# Designing a Three-Helix Binder Against Ribosome-Binding Factor A

The target is bacterial ribosome-binding factor A, a small protein that helps the small ribosomal subunit mature. The binder is a minibinder of 67 residues. Everything below, structures and outcomes alike, was computed: a model predicted each complex and judged binding from it, and nothing was measured. Whether any of these designs really binds is unknown.

Target sequence: MSKMRAERVGEQMKKELMDIINNKVKDPRIGFITITDVQVTNDLSLAKVYLTVLGNEKEVDDTFKALEKAKGFIKSELGSRMRLRIVPELQFEYDHSIEYGNKIEKMIQDLHKKD

Starting binder sequence: GPAEEAEVEAMLRRARRMIRRGDPEAVALMKEIWRRLKKMDNSRLLDRKSALHLLYLREQRRRAAAQ

Backbone model:
């Protein structure tokens, strides 16, 4: 059951991070991104944020540089929204696995269910 | 405002059609959609942008597998 709590925290973080990054970070190097997963450790010390970027290698690299520069701001916004006393360390990672299997199909289905 | 939102909605629909038929100009339109959305505060259209991105990745994977 503790694993299910961490999973629910990760799902909520995914929603908040998408809004923060797309609407509050004003760095023009932030490209066309989609967060595909947020994996949080059970003690909430670390959150691995998996994402993909529409674009070439330069656009991907520029997006990650902008996210790293804005990490402090992103953590502050996240902590405020989720009312966390200690905000997990954020690791932004490119999601290489989105190219395999049923992950894309499940994400598309999940978006349609929100309607 | 509402006019800008309607324009972006039309762009999203057009991009979806372009993706399904493999139009190479789809990416340019998607980036223009993002450029416009950055100036707006609209969660609903942002969700539709994410769905469009996932659709694009699915079509790219499907086409690569067919080769």
């Amino acid at each position: 059951m503790s694993k299910m709590r961490a999973e629910r925290v990760g799902e909520q973080m995914k929603k908040e991070l998408m809004d923060i990054i797309n609407n509050k970070v004003k760095d023009p190097r932030i490209g066309f991104i989609t967060i595909t997963d947020v994996q949080v450790t059970n003690d909430l010390s670390l959150a691995k944020v998996y994402l993909t970027v529409l674009g070439n290698e330069k656009e991907v690299d520029d997006t990650f540089k902008a996210l790293e520069k804005a990490k402090g701001f992103i953590k502050s916004e996240l902590g405020s929204r989720m009312r966390l006393r200690i905000v997990p360390e954020l690791q932004f990672e490119y999601d290489h696995s989105i190219e395999y299997g049923n992950k894309i199909e499940k994400m598309i289905q999940d978006l349609h269910k929100k309607d | 405002g509402p006019a800008e939102e309607a324009e972006v909605e039309a762009m999203l629909r057009r991009a979806r059609r372009m993706i399904r038929r493999g139009d190479p100009e789809a990416v340019a339109l998607m980036k223009e959609i993002w450029r416009r959305l950055k100036k707006m505060d609209n969660s609903r259209l942002l969700d539709r942008k994410s769905a469009l991105h996932l659709l694009y990745l699915r079509e790219q994977r499907r086409r690569a597998a067919a080769q």

## How the starting design sits

The binder lays helices 2 and 3 against the target. From helix 2, binder Trp34 covers target Asn22, Gly31 and Phe32, and its side chain hydrogen-bonds to the target backbone at Ile30 and Gly31. Nearby, binder Met30 rests on target Phe32 and Leu54, and binder Lys31 forms a salt bridge with target Glu59.

Helix 3 runs across the target's strands toward its C-terminal helix. Binder His53 sits among target Phe32, Thr34, Thr52, Val53 and Leu54, with a hydrogen bond to Thr34. Farther along, binder Leu54 meets target Met107 and Ile108, binder Leu57 covers target Ile98, and binder Arg58 pairs with target Glu105. One awkward spot is the loop, where binder Asp41 lies close to target Asp19, acid near acid.

Each round made one or more changes to the current lead, at first this starting design. Changes were carried forward only when the new version was predicted to bind better.

## The Phe32 patch and the Ile98 edge

With Trp34 to His, Lys49 to Ile and Ser50 to Asn in round one, the binder was predicted to hold the target less firmly. His34 kept some packing on target Phe32 and gained a hydrogen bond to Asn22, but lost Trp34's bonds to the target backbone. Ile49 still covered Phe32 without Lys49's hydrogen bond to the backbone of Ile33, while Asn50 gained one to Thr34. The likeliest cost is the smaller aromatic surface at 34, though the changes came together.

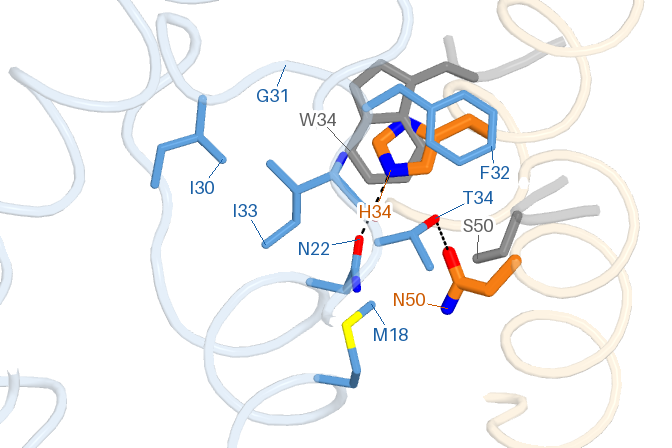
Trp34 to His and Ser50 to Asn in the binder, old side chains gray and new ones orange, beside target residues in blue that include Asn22, Phe32 and Thr34. Throughout, dashed lines are the polar contacts of just the one model drawn; only those that persist from model to model count as bonds in the text.

Round two, Leu57 to Arg with Arg58 to Tyr on helix 3: a much worse binder, by prediction. Leu57 had covered target Ile98, and Arg58 had paired with Glu105 while lying along Ile104 and Ile108. The model found no placement it trusted for the new version, so its contacts can't be read. A plausible reason is that position 57 put a charge against greasy Ile98 just as position 58 gave one up beside Glu105.

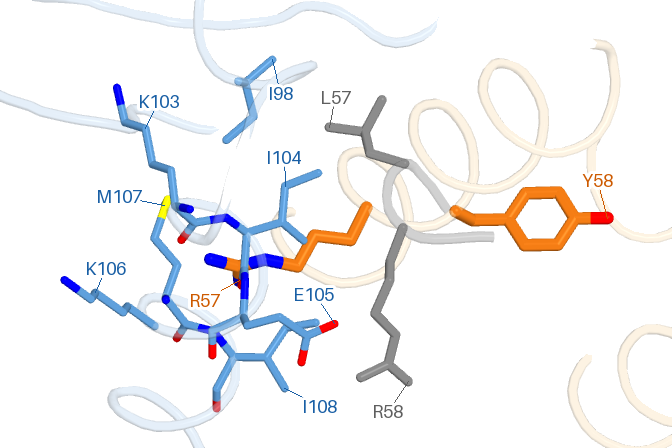
Leu57 to Arg and Arg58 to Tyr, with the variant laid onto the earlier design's pose, near target Ile98, Ile104, Glu105 and Ile108.

Predicted affinity for the target after Trp34 to Leu, Ser43 to Tyr and Leu54 to Tyr, in round three: sharply reduced. In the current lead, Trp34 held the Phe32 patch, Ser43 only brushed target Asp19, and Leu54 sat on Met107 and Ile108. Again the complex could not be placed reliably. Bulkier tyrosine may not fit where Leu54 had been, but the round can't separate that from the other two changes.

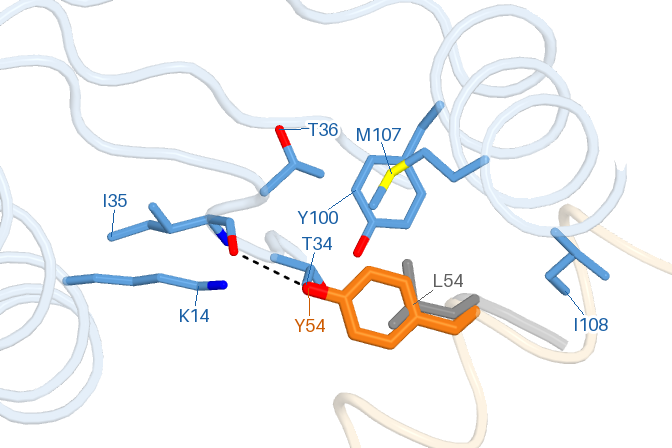
Leu54 to Tyr in the binder, with target residues including Thr34, Tyr100, Met107 and Ile108.

## The far end of helix 3

With Ser50 to Gln and Arg61 to Leu in round four, the binder was expected to hold the target less firmly. Gln50 packed on target Met18. Leu61 lay on Glu99 and Ile104, replacing an arginine that had hydrogen-bonded to the backbone of Glu99 and packed on Gly101. Binder Leu54 also gained contact with target Leu111, while Arg58 lost its packing on Ile104. The lost polar bond at 61 may have outweighed the added greasy contact.

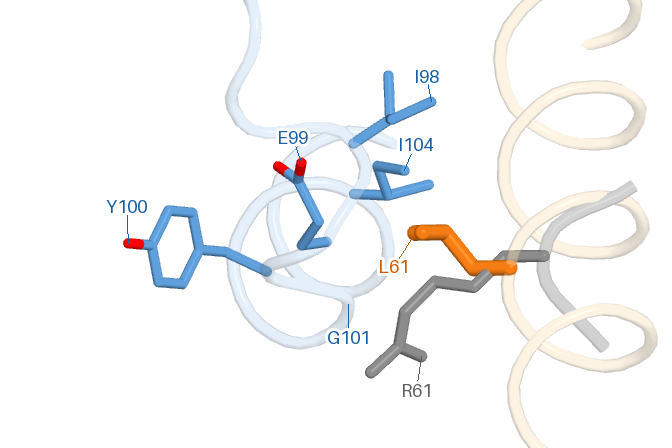
Arg61 to Leu in the binder, with target residues including Glu99, Gly101 and Ile104.

Round five, Trp34 to Tyr, Arg58 to Met and Arg61 to His: a much worse binder in the model's judgment. These positions had supplied the aromatic cover over Phe32, the salt bridge with Glu105 and the bond to the backbone of Glu99. No dependable arrangement emerged for the variant. Methionine's lack of charge beside Glu105 is one likely cost, though not one this round isolates.

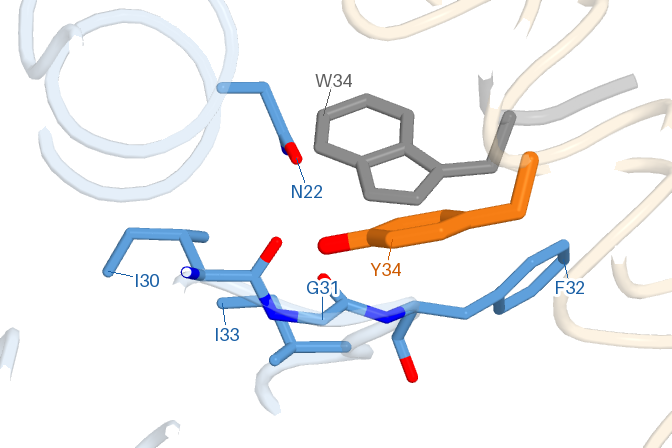
Trp34 to Tyr, with the variant laid onto the earlier design's pose, near target Asn22, Gly31 and Phe32.

Predicted affinity for the target after Leu54 to Ile and Arg58 to His, in round six: reduced. Ile54 gave up Met107 and Ile108 for a glancing touch on target Thr34. His58 made no lasting contact, so the salt bridge with Glu105 was gone, and unchanged binder Arg61 lost its hydrogen bond to the backbone of Glu99. The missing ion pair is a reasonable part of the explanation, alongside the lost packing at 54.

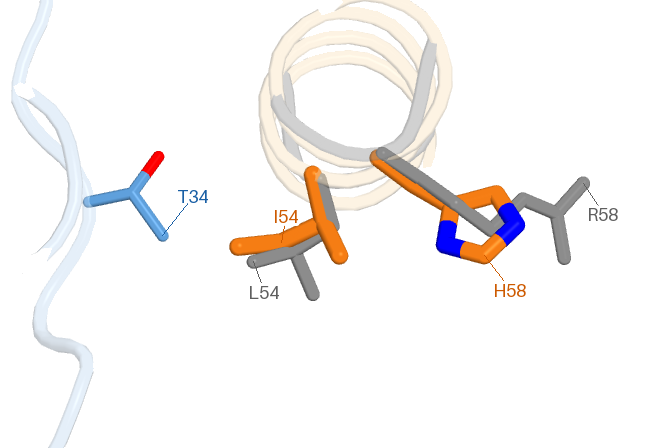
Leu54 to Ile and Arg58 to His, with the old binder laid onto the new pose, beside target Thr34.

With Asp47 to Glu, Arg58 to Gln and Arg61 to Asn in round seven, the binder was modelled as holding the target less firmly. Asp47 had paired with target Lys114, whereas Glu47 ended up near Asp115, a like charge. Gln58 kept a hydrogen bond to Glu105 and packing on Ile104, but no salt bridge. Asn61 merely grazed Tyr100 and Ile104. Weaker charge pairing probably contributed, with the three shares unknown.

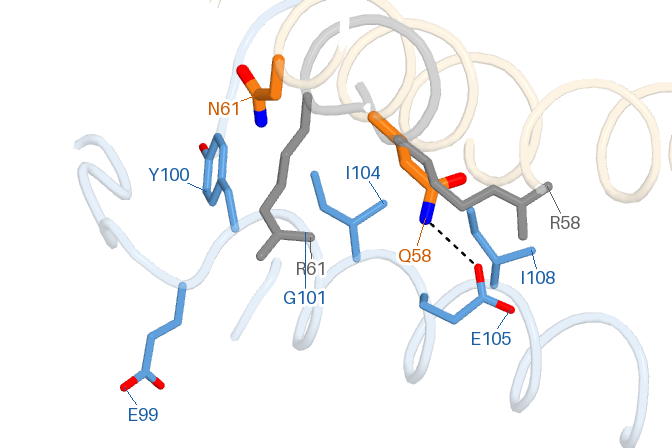
Arg58 to Gln and Arg61 to Asn in the binder, with target residues including Glu99, Gly101, Ile104 and Glu105.

## Thr34, Ile98 and the face of helix 2

Round eight, Ser50 to Arg and Leu57 to Asp: a much worse binder, by prediction. Ser50 had only light contact with target Met18, Thr34 and Leu111, while Leu57 packed on Ile98. The model could not settle the new complex. As with Arg57 earlier, a charge facing Ile98 is a likely problem, although Arg50 may share the blame.

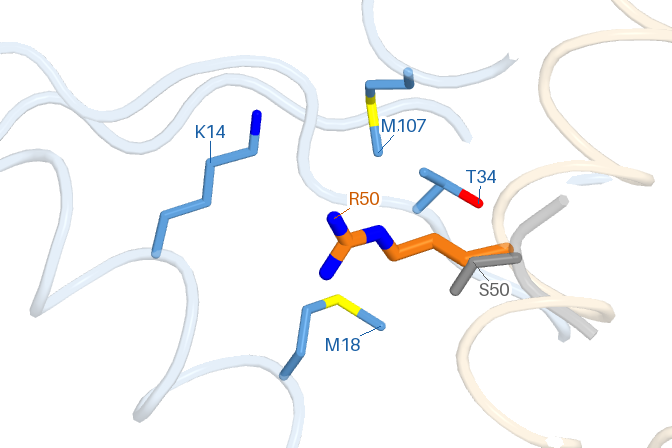
Ser50 to Arg in the binder, with target Lys14, Met18, Thr34 and Met107.

Predicted affinity for the target after Trp34 to Ala, Lys38 to Phe and Leu57 to Ser, in round nine: sharply reduced. Trp34 and Leu57 had covered Phe32 and Ile98 respectively, and Lys38 had skimmed target Lys26, Pro28 and Ile30. With no trustworthy pose, the new contacts are unknown. Small, polar serine offers Ile98 little greasy cover, which may be part of the cost.

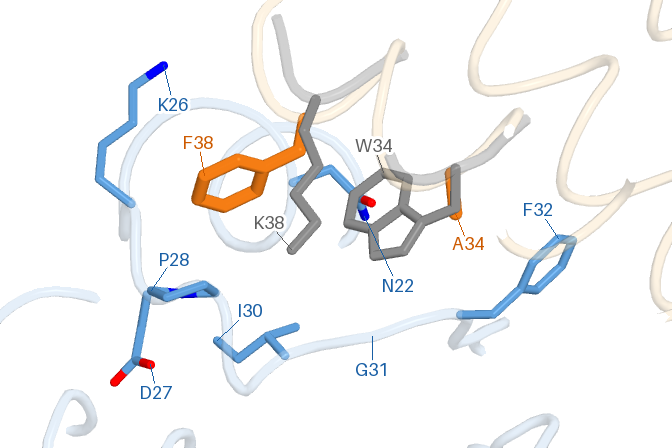
Trp34 to Ala and Lys38 to Phe in the binder, with target residues including Asn22, Lys26, Pro28 and Phe32.

With Met30 to Asn, Ser43 to Thr and Leu54 to Phe in round ten, the binder was predicted to hold the target far less firmly. Met30 had rested on target Phe32 and Leu54, and binder Leu54 on Met107 and Ile108. The variant's position remained uncertain. Polar asparagine is a poor match for the greasy surface below position 30, a plausible but unisolated cause.

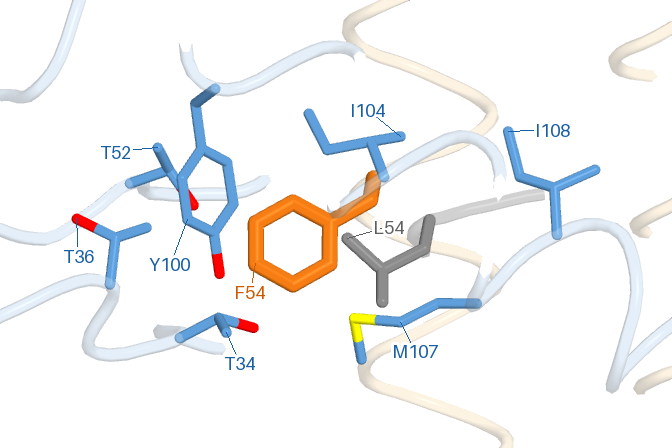
Leu54 to Phe in the binder, with target residues including Thr34, Thr52, Ile104, Met107 and Ile108.

Round eleven, Lys31 to Asp and Ser50 to Asp: a much worse binder, as computed. Lys31 had been the partner of target Glu59, and Ser50 had made only light contacts. The prediction gave no clear docked structure. Reversing the charge at 31 would set acid against acid at Glu59, a likely source of trouble.

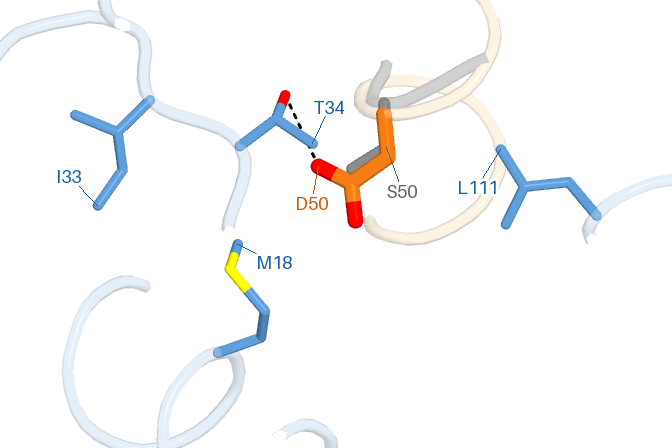
Ser50 to Asp in the binder, with target Met18, Ile33, Thr34 and Leu111.

## The middle of helix 3

Predicted affinity for the target after Ser50 to Asp and Leu55 to Met, in round twelve: reduced. Here the pose was readable. Asp50 packed on target Thr34 and hydrogen-bonded to it, while Met55 touched Ile108 as lightly as Leu55 had. The contacts do not explain the loss; on paper, they even look slightly richer.

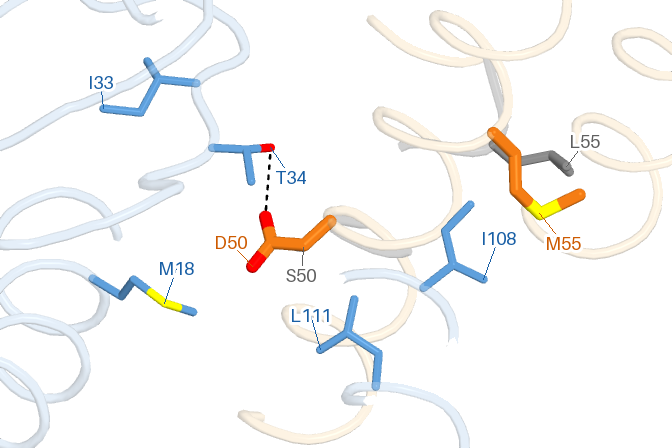
Ser50 to Asp and Leu55 to Met in the binder, with target residues including Met18, Thr34, Ile108 and Leu111.

With Ala51 to Ile, Leu57 to Glu and Arg62 to Tyr in round thirteen, the binder was expected to hold the target far less firmly. Ala51 had brushed target Leu111, Leu57 had covered Ile98, and Arg62 had no lasting contact to lose. The new complex had no reliable placement. Glu57 would bring another charge to Ile98, the simplest inference, though the larger residues at 51 and 62 remain possible culprits.

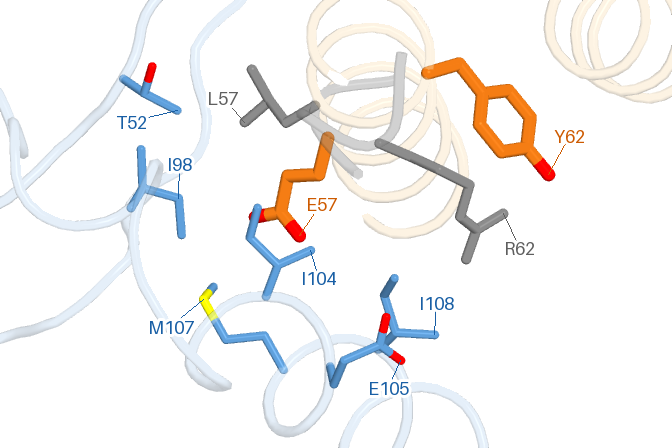
Leu57 to Glu and Arg62 to Tyr, with the variant laid onto the earlier design's pose, near target Thr52, Ile98, Ile104 and Ile108.

Round fourteen, Lys49 to Met and Leu57 to Val: a better binder, by prediction, and both changes were carried into the current lead. Met49 stayed on target Phe32 but gave up Lys49's hydrogen bond to the backbone of Ile33. Val57 only skimmed Thr52, and binder Leu46 newly packed on Phe32. Other contacts disappeared, including Met30 on Phe32 and Tyr56 on target Leu54. The contact changes alone do not account for the gain. Uncharged Met49 may suit greasy Phe32, but Ile49 packed there too in a combination that fell short.

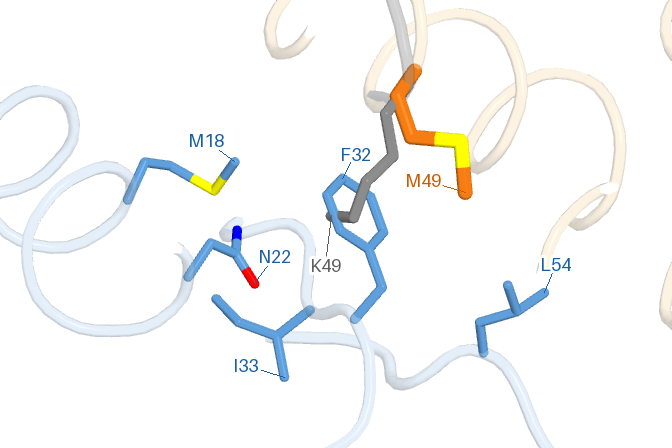
Lys49 to Met in the binder, with target residues including Asn22, Phe32, Ile33 and Leu54.

Predicted affinity for the target after Ser50 to Asp, Ala51 to Leu and Leu55 to Phe, in round fifteen: sharply reduced against this new lead. Asp50 hydrogen-bonded to target Thr34 and Leu51 packed on Leu111, yet Phe55 lost even the light touch Leu55 had on Ile108. The visible gains do not explain so large a loss. The bulk added at 51 and 55 may fit poorly, but that is only an inference.

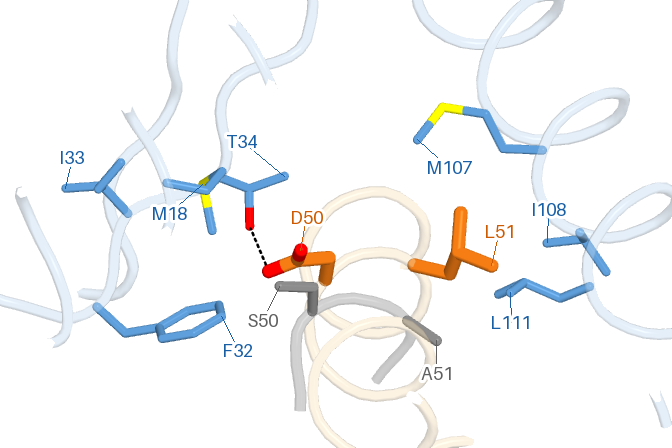
Ser50 to Asp and Ala51 to Leu in the binder, with target residues including Phe32, Thr34, Ile108 and Leu111.

## The strands around Thr34 and Thr52

With Arg48 to Tyr, His53 to Trp and Leu55 to Val in round sixteen, the binder was modelled as holding the target far less firmly. Arg48 had formed a salt bridge with target Asp115; Tyr48 just grazed Leu111. Trp53 gained a hydrogen bond to Thr52 but lost His53's bonds to Thr34 and to the backbone of target Leu54, along with packing on Phe32. Val55 made only light contacts. Losing polar bonds and an ion pair together is a plausible reason.

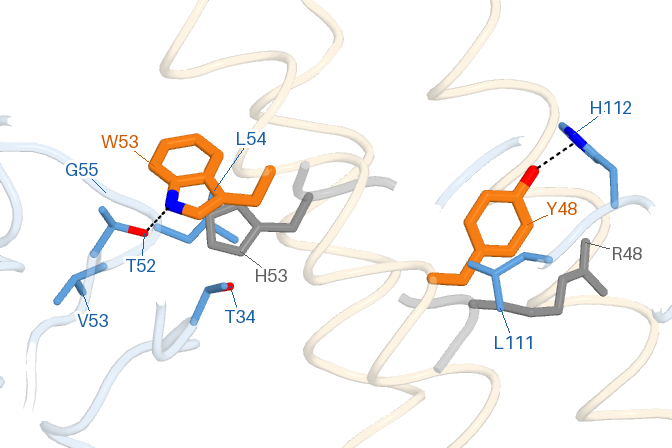
His53 to Trp and Arg48 to Tyr in the binder, with target residues including Thr34, Thr52, Val53, Leu54 and Leu111.

Round seventeen, Asp47 to Asn and Leu54 to Met: a much worse binder, as predicted. In the current lead, Asp47 no longer had a lasting partner, and Asn47 found none. Met54 kept its packing on target Thr34 but lost Ile104. That modest difference is too little to explain the size of the drop.

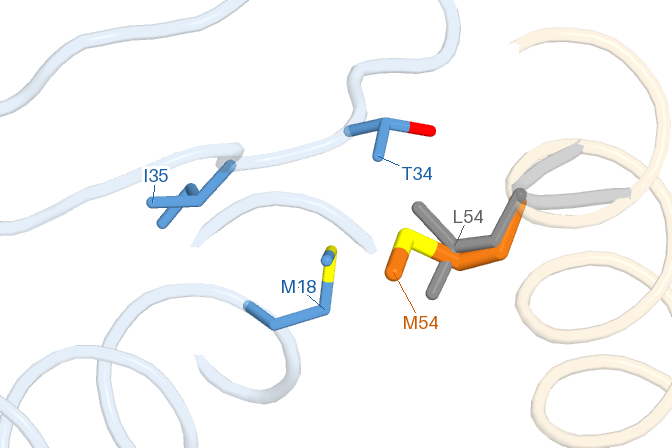
Leu54 to Met, with the old binder laid onto the new pose, beside target Met18, Thr34 and Ile35.

## Helix 2 on Phe32 and the two ends of helix 3

Predicted affinity for the target after Trp34 to Ala, Ser50 to Ala and Arg61 to Ala, in round eighteen: improved. All three alanines joined the current lead. Ala34 still packed on target Phe32 and Ala50 on Thr34, just as the residues they replaced had. Ala61 settled on Glu99 and Asn102, where Arg61 had made only light contact with Ile98 and Gly101, and binder Leu46 gained Asp19. Small side chains may simply fit better here, though no one alanine can take the credit.

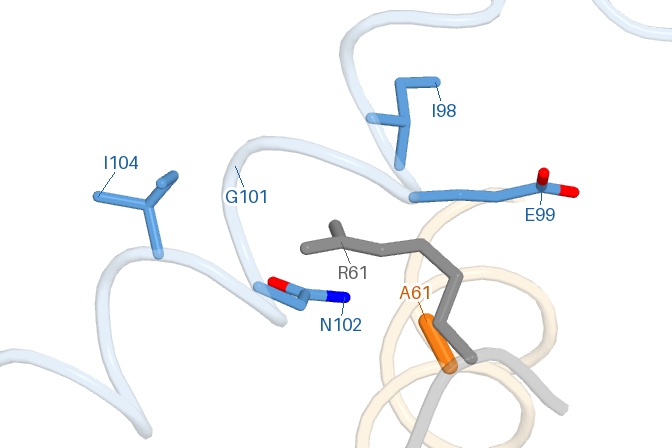
Arg61 to Ala in the binder, with target residues including Ile98, Glu99, Gly101 and Asn102.

With Lys31 to Asp and Ala34 to Phe in round nineteen, the binder was predicted to hold the target far less firmly. Phe34 packed on target Gly31 and Phe32, more than Ala34 had. Asp31, however, lost the salt bridge with Glu59 and only skimmed target Leu54, while binder Leu46 lost Asp19. The lost charge pair is the likelier cost, but the bulk at 34 cannot be cleared.

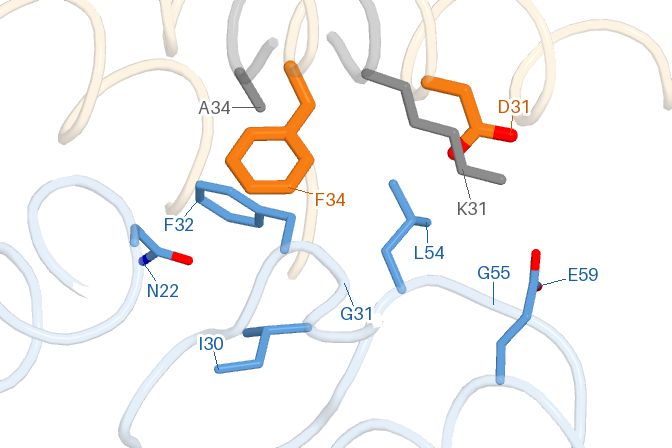
Ala34 to Phe and Lys31 to Asp in the binder, with target residues including Gly31, Phe32, Leu54 and Glu59.

## The final complex

The best design was therefore the lead from round eighteen, with Ala34, Met49, Ala50, Val57 and Ala61 in place of the original residues. It was predicted to bind far better than the starting design, and the model was confident of its interface.

Final binder sequence: GPAEEAEVEAMLRRARRMIRRGDPEAVALMKEIARRLKKMDNSRLLDRMAALHLLYVREQARRAAAQ

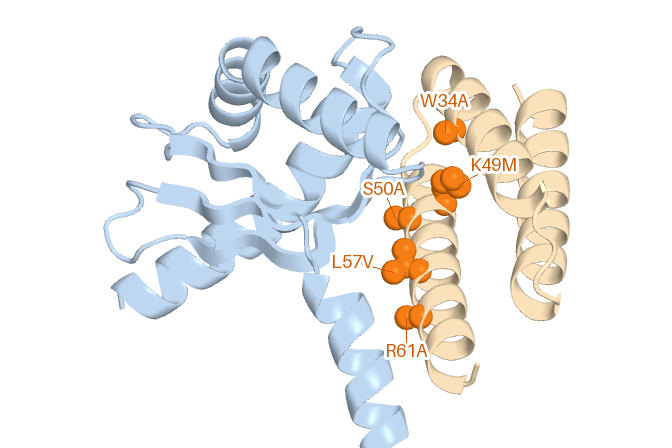
The whole final complex, target pale blue and binder pale orange, with the side chains that differ from the start shown as orange spheres.

## What this target wants from a binder

The predictions favor greasy cover over target Phe32. In the final design, binder Ala34, Leu46, Met49 and His53 all pack there. Position 34 needs no large aromatic: alanine served in the best design, although it also appeared in a losing combination, and His, Leu, Tyr and Phe appeared only in losing ones.

Along the target's strands, His53 is worth keeping for its contacts with Thr34, Thr52 and the backbone of Leu54; its one replacement, Trp, came in a much weaker combination. Beside Thr34, position 50 seems to want something small. Asn, Gln, Arg and Asp all came in losing sets, even when Asn or Asp hydrogen-bonded to Thr34. An added hydrogen bond is no guarantee of a better prediction.

At target Ile98, position 57 favors a modest greasy residue such as Val or Leu. Arg, Asp, Ser and Glu each came in a much worse combination, so polar or charged residues are best avoided there. Binder position 54 is best left as Leu, since Tyr, Ile, Phe and Met all lost in company with other changes.

Two positive charges look valuable: Lys31 opposite Glu59 and Arg58 opposite Glu105. Both times Lys31 became Asp, and each time Arg58 was replaced, the prediction worsened, always alongside other changes. Near Glu99 and Asn102, position 61 accepts small Ala, while Leu, His and Asn fared worse in their sets.

One blemish remains: binder Asp41 still sits close to target Asp19. No round tested it, so a neutral or positive residue there is a reasonable next idea, not a lesson.